Side-chain requirements of a minibinder against the GIMAP1 G domain

A binder for this site on the AIG1-type G domain of human GTPase IMAP family member 1 (GIMAP1) had to cover exposed leucine, valine and tyrosine side chains while accommodating the charged residues around them. Burying nonpolar surface is generally favorable, whereas taking a charge out of water is costly unless it finds a partner. All structures and outcomes reported here were computed, and remain plausible predictions untested by experiment.

Target sequence: ESTRRLILVGRTGAGKSATGNSILGQRRFFSRLGATSVTRACTTGSRRWDKCHVEVVDTPDIFSSQVSKTDPGCEERGHCYLLSAPGPHALLLVTQLGRFTAQDQQAVRQVRDMFGEDVLKWMVIVFTRKEDLAGGSLHDYVSNTENRALRELVAECGGRVCAFDNRATGREQEAQVEQLLGMVEGLVLEHKGAHYSNEVYELAQ

Starting binder sequence: PLTNEELEEEIRELEKELTELEKEFNEAKSKGEPLSDEFLRRFYKHFGKFEEFMNEYGAAEATINPKVRKLYNKLKKRFKKLIKAVRKYQ

Backbone model:
Amino acid sequence: ESTRRLILVGRTGAGKSATGNSILGQRRFFSRLGATSVTRACTTGSRRWDKCHVEVVDTPDIFSSQVSKTDPGCEERGHCYLLSAPGPHALLLVTQLGRFTAQDQQAVRQVRDMFGEDVLKWMVIVFTRKEDLAGGSLHDYVSNTENRALRELVAECGGRVCAFDNRATGREQEAQVEQLLGMVEGLVLEHKGAHYSNEVYELAQ
Amino acid sequence: PLTNEELEEEIRELEKELTELEKEFNEAKSKGEPLSDEFLRRFYKHFGKFEEFMNEYGAAEATINPKVRKLYNKLKKRFKKLIKAVRKYQ
């Protein structure tokens, strides 16, 4: 049975935990609309999908420059590395459709600082609030956006984008997961079966 | 980038912290006790500090002398052993 390790990354409020729950098909991660508390510790969940064991790591707010250098941030970076060892097959940058902002750009910079510059080659951008497309094409949205930073990021990620309606259930929920995991499989093939690794992950093996 | 003296100083601090973690781990193991939440938090913190130091070490690589390189490699081996032991014991 193959394992696929996915790490949810991105700014607070982008919908990381909700997206993780959608992928897992269960309420594993705390995700409450309007809650003031944030995920404080990296946590994992898993599910079986087809012939794969899918592991998802949800991350706390460690992708801001203010938090990443603090003692709690340092603890959670170490925890994230150990939970995702020997390395992820994909990083899922969760961002809200229509709201890729300076905070999202900062999160991307912190992800690079933590994992290394090459990590974007293992990244898929997951847009939340798919329903805001109103049936429109995600590809057209990305291609036509005036947000230069987003266009550049999409290019760096090899064009790997998908969208989630985190309210979806049943067949729609499964179809979203199938699309995402299909991209992850393509990414694994592109890297000849390898997962991402760096010197830090080598310590944890 | 950090100088060889600064790198050595940070290596010595990491060594001191690692020695304390090793002692605490070995004591818990000898008594058959589970690792405390406080130990795990300090262990994760040490891993994060080491991750940050590895970046600093890499940035200074062009100027690193043989003494510092030897100290770093020895420290890295020690920490890797502890990580394996902790993960197996969990």

Helix 2 of the 90-residue binder lay along target residues D71 to L82 and reached target V200 and L203, while helix 3 met target L203 and A204. Each candidate was made from, and compared with, the current lead, initially this starting design.

1. K45Q, F50V and K80H together probably came out behind in the prediction. In helix 2, Q45 lost the salt bridge to target D71, and the smaller V50 scarcely reached target L203. In helix 3, H80 hydrogen-bonded to that leucine's backbone, but binder M54 and K76 no longer rested against it. Thinner coverage of the leucine may have contributed.

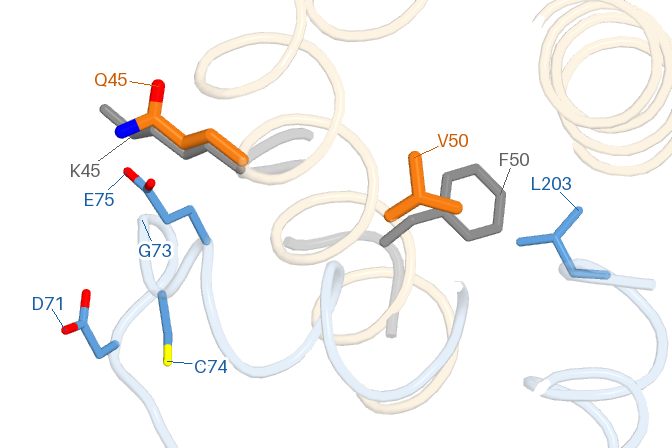
K45Q and F50V near target D71, G73 and L203, with old side chains gray, new ones orange and target residues blue. These views use one predicted model apiece and draw its polar contacts as dashes; the text follows the consensus of the predictions, so the two can differ.

2. With G48M, K76E and K84L, the prediction fell far behind. In helix 2, methionine pressed against target C74, R77 and G78, which glycine had only grazed, and the salt bridges from binder K45 and E51 disappeared. Crowding between the helices was a plausible cause, although E76 also withdrew from target L203. L84 remained peripheral.

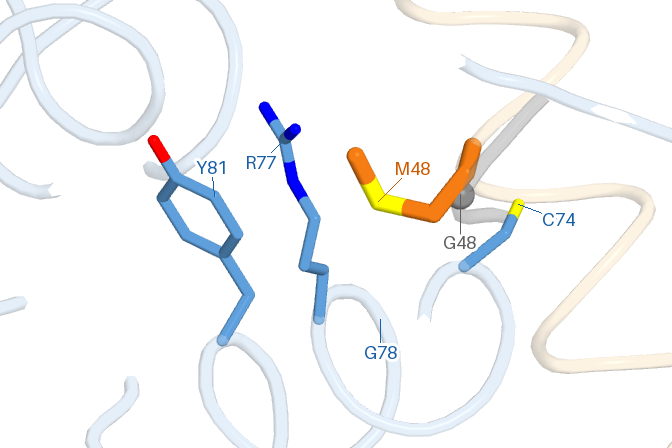
G48M beside target C74, R77, G78 and Y81.

3. The candidate carrying Y44N, F47I and E51Y came out far behind in the prediction. The original helix 2 residues had covered target H79, Y81, L82 and V200 and paired with target R77. The mutant could not be placed reliably, so its contacts were unknown. Removing the broad aromatic faces of Y44 and F47 may have undermined the interface core.

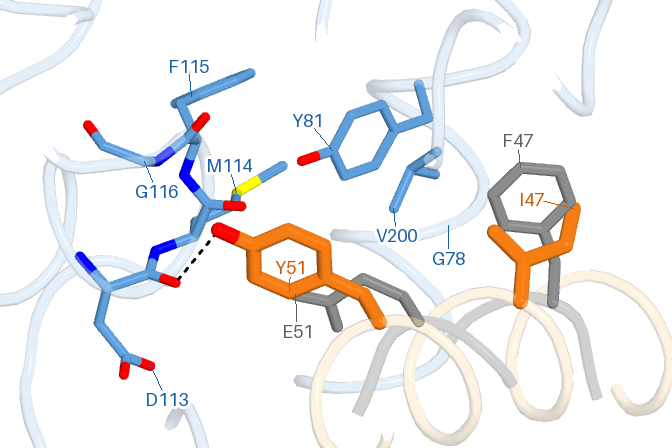
E51Y and F47I with target G78, Y81, M114 and V200.

4. S30G, E51A and R87K left the prediction about level. A51 gave up the salt bridge to target R77 but still touched target V200, while K87 hydrogen-bonded to the backbone of target A204 and Q205. Position 30, in helix 1, lay outside the interface. The lost bridge appeared dispensable, or was offset by a new one between binder E10 and target K69.

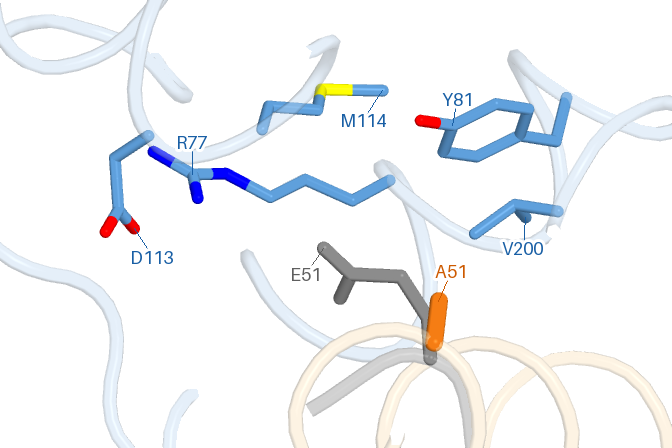
E51A near target R77, Y81 and V200.

5. Combining K29A, E51A and K80R also made little predicted difference. A29 had no lasting target contact, and R80 shifted from target L203 to Q205. Alanine again stayed against target V200 and the bridge from binder E10 reappeared, supporting the inference that position 51 could manage without a charge.

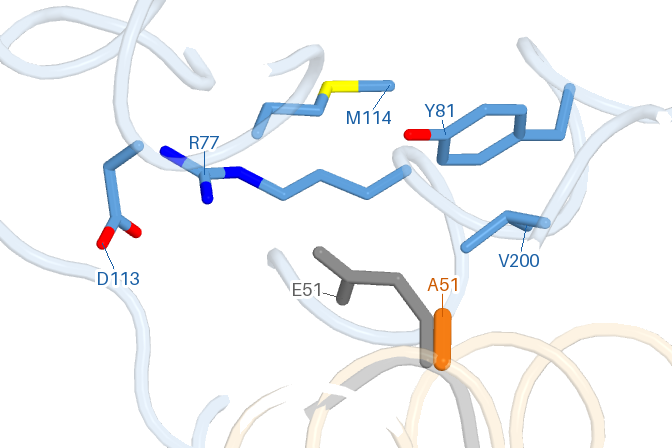
E51A with target R77, Y81, M114 and V200.

6. K45R, E51A and K80R finished roughly even with the current lead. R45 exchanged the salt bridge to target D71 for backbone hydrogen bonds to target K69 and T70, and R80 bonded to the backbone of target Q205. Arginine's reach as a donor may have balanced the loss of packing by binder F43 and F47 on target L82.

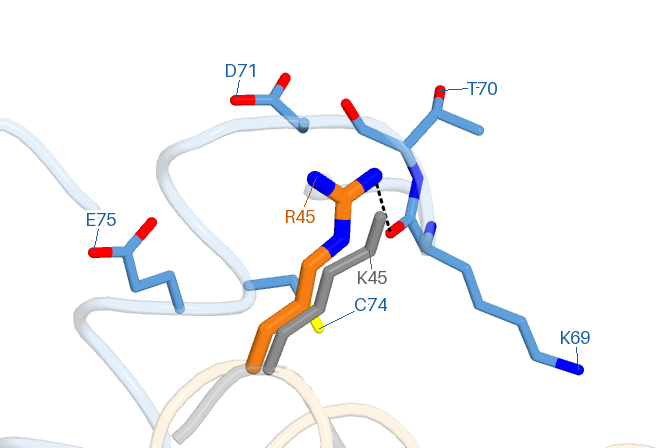
K45R beside target K69, T70, D71 and E75.

7. The prediction was essentially unchanged by K45Y, F50V and K76D. Y45 hydrogen-bonded to target D71 and lay against target C74, apparently an adequate substitute for the charge pair. D76 largely lost target L203, but V50 reached it this time, suggesting that valine alone did not explain candidate 1.

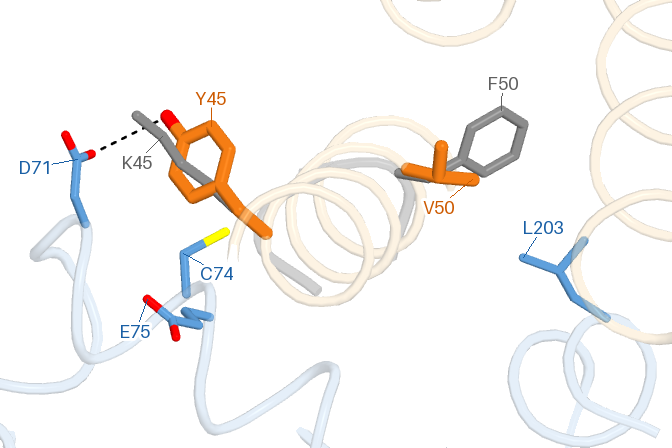
K45Y and F50V with target D71, C74 and L203.

8. E24D, K29E and L35P came out neither ahead nor behind. These positions, in helix 1 and the following loop, made no persistent target contact before or after mutation, which probably explained their tolerance.

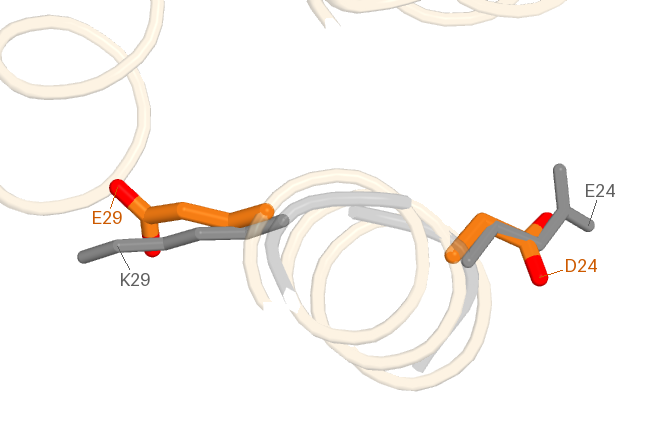
E24D and K29E, with no target residue near enough to be drawn.

9. E38D, K45R and K84R put the candidate behind in the prediction, so the starting design remained the current lead. R45 formed a salt bridge with target E75, D38 stayed off the interface, and R84 only brushed target Q205. Binder E52 lost its bridge to target R77, and binder M54 left target L203. Each loss had been tolerated before, so the contacts offered no clear explanation.

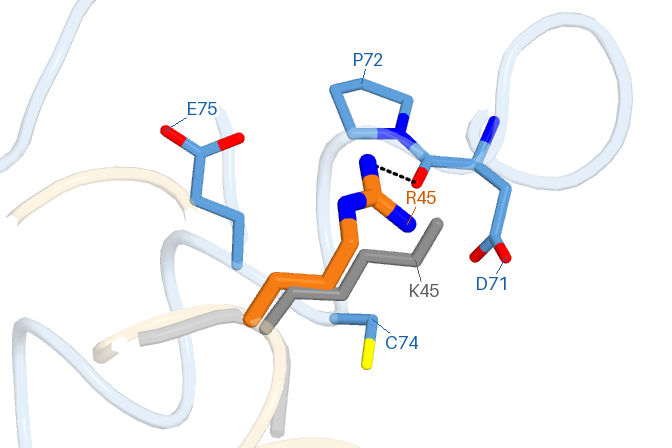
K45R near target D71, C74 and E75.

10. I83V, R87K and K88A, all in helix 3, came out ahead in the prediction and were carried forward. V83 kept target A204 but released L203, K87 preserved the backbone hydrogen bond to target A204, and A88 made no lasting contact. Binder F47 gained target L203, and binder K80 bonded to the backbone of target E202. The helices may have settled more favorably, though no single mutation could be credited.

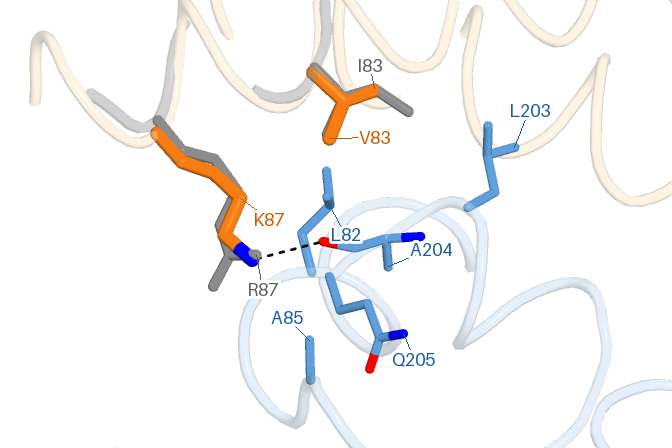
R87K and I83V with target L82, L203, A204 and Q205.

11. Against the new lead, N55K, K84R and K87R proved about level. K55 and R84 added backbone hydrogen bonds to target D113 and Q205, respectively, and R87 kept the bond to target A204, while binder K80 lost its bond to target E202. Such bonds compete with water, which may have limited their value.

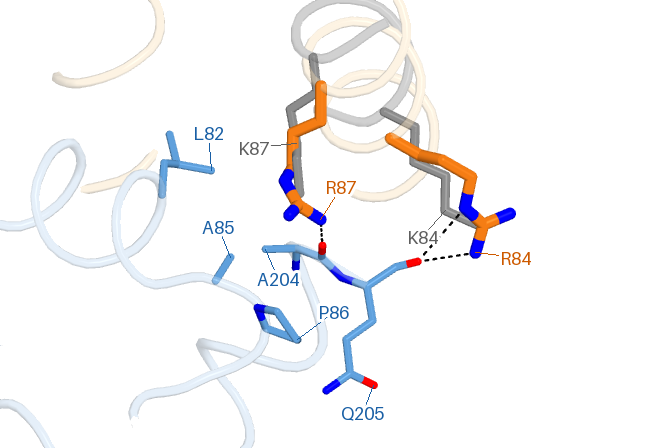
K87R and K84R near target A85, A204 and Q205.

12. G48M, M54F and K84Y dropped the candidate far behind in the prediction. F54 moved from target E199 and V200 to L203, and Y84 leaned on target Q205. As in candidate 2, M48 met target C74, R77 and G78, and binder E51 lost its bridge to target R77. Since E51A had been tolerated, bulk at position 48 seemed a likelier cause than the broken bridge, although both candidates also removed the charge at position 84.

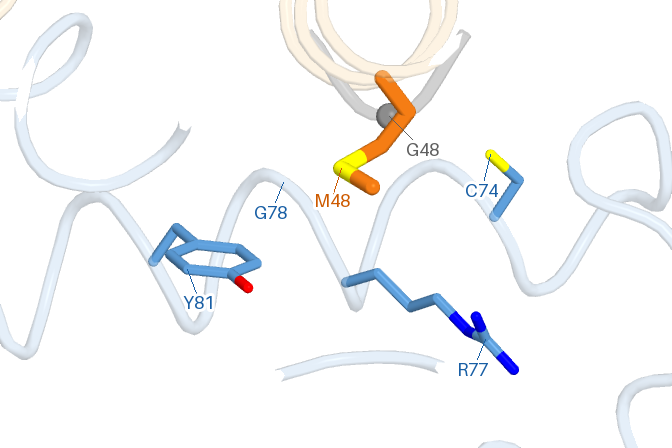
G48M with target C74, R77, G78 and Y81.

13. The combination of F50M, G58K and V83I came out behind in the prediction. I83 traded target A204 for L203, but M50 hardly touched that leucine, and binder F47 and K80 stopped packing against it. K58, in helix 2, found no steady partner. Looser packing around target L203 was one possible explanation.

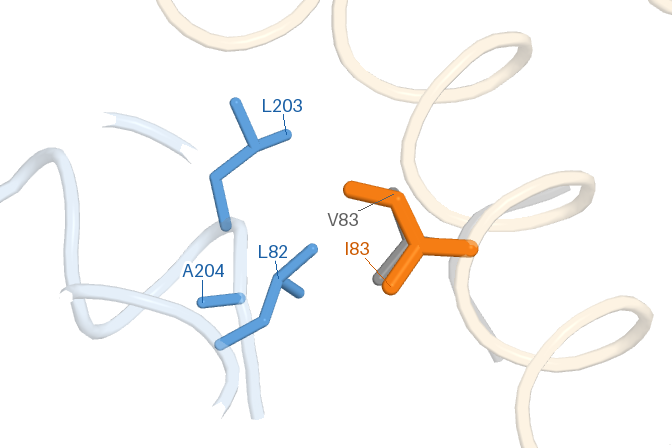
V83I beside target L82, L203 and A204.

14. With E52L, V83I and K84R, the candidate moved ahead in the prediction and became the current lead. In helix 2, L52 replaced a salt bridge to target R77 with packing against target loop residues S68 and K69. I83 spanned target L203 and A204, while R84 stayed marginal. Added nonpolar contact plausibly outweighed the charge pair, although E52L was never tested alone.

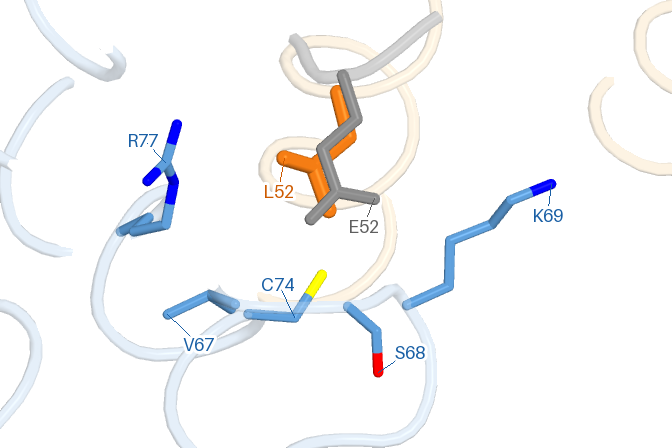
E52L near target V67, S68, K69 and R77.

15. F43Y, F50M and K87R edged slightly ahead in the prediction and were retained. Y43 still lay on target L82, M50 rested on target L203, and R87 kept the backbone bond to target A204, so the contacts did not explain the small gain. With F50M and V83I both now accommodated, G58K became a suspect in candidate 13, though the backgrounds differed.

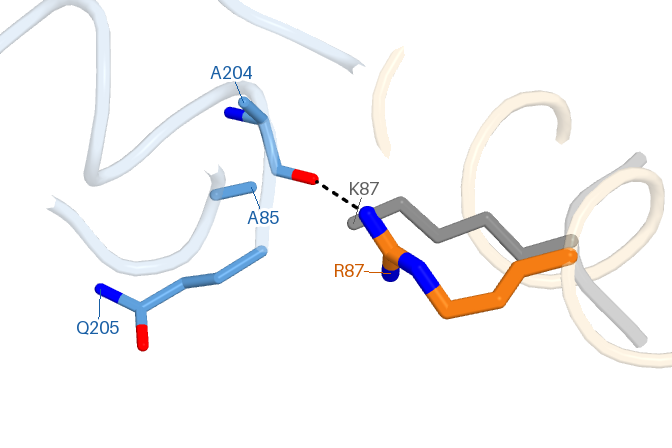
K87R with target A85, A204 and Q205.

Candidate 15 was the best overall and came out far ahead of the start in the prediction, with a confidently modelled interface. Its net mutations were F43Y, F50M, E52L, K84R and K88A.

Final binder sequence: PLTNEELEEEIRELEKELTELEKEFNEAKSKGEPLSDEFLRRYYKHFGKMELFMNEYGAAEATINPKVRKLYNKLKKRFKKLIRAVRAYQ

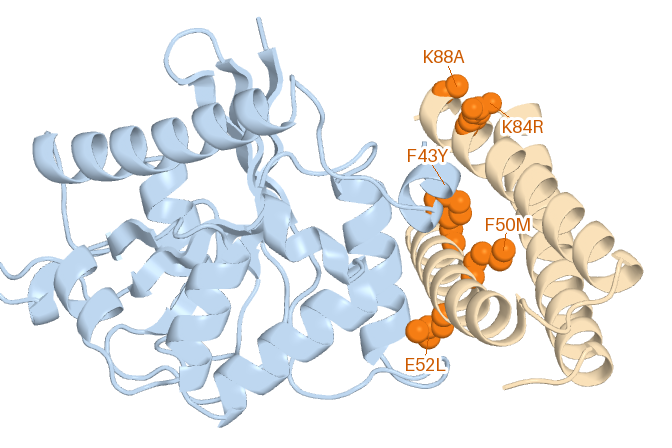
The final complex, with the target pale blue, the binder pale orange and side chains differing from the start as orange spheres.

Overall, the predictions favored a nonpolar core on binder helix 2, with aromatic residues at 43, 44 and 47 around target L82, and F47 extending to target Y81, V200 and L203. Binder M50, F79 and I83 covered target L203, binder M54 met target V200, and leucine at 52 suited the target's S68–K69 loop. At the rim, lysine or arginine at binder 80, 84 and 87 supplied hydrogen bonds to the backbone of target E202, Q205 and A204, respectively. The salt bridges from binder 45 and 51 appeared replaceable. Although no mutation was isolated, the predictions argued against enlarging binder G48, replacing Y44, F47 and E51 together and, more tentatively, placing lysine at 58.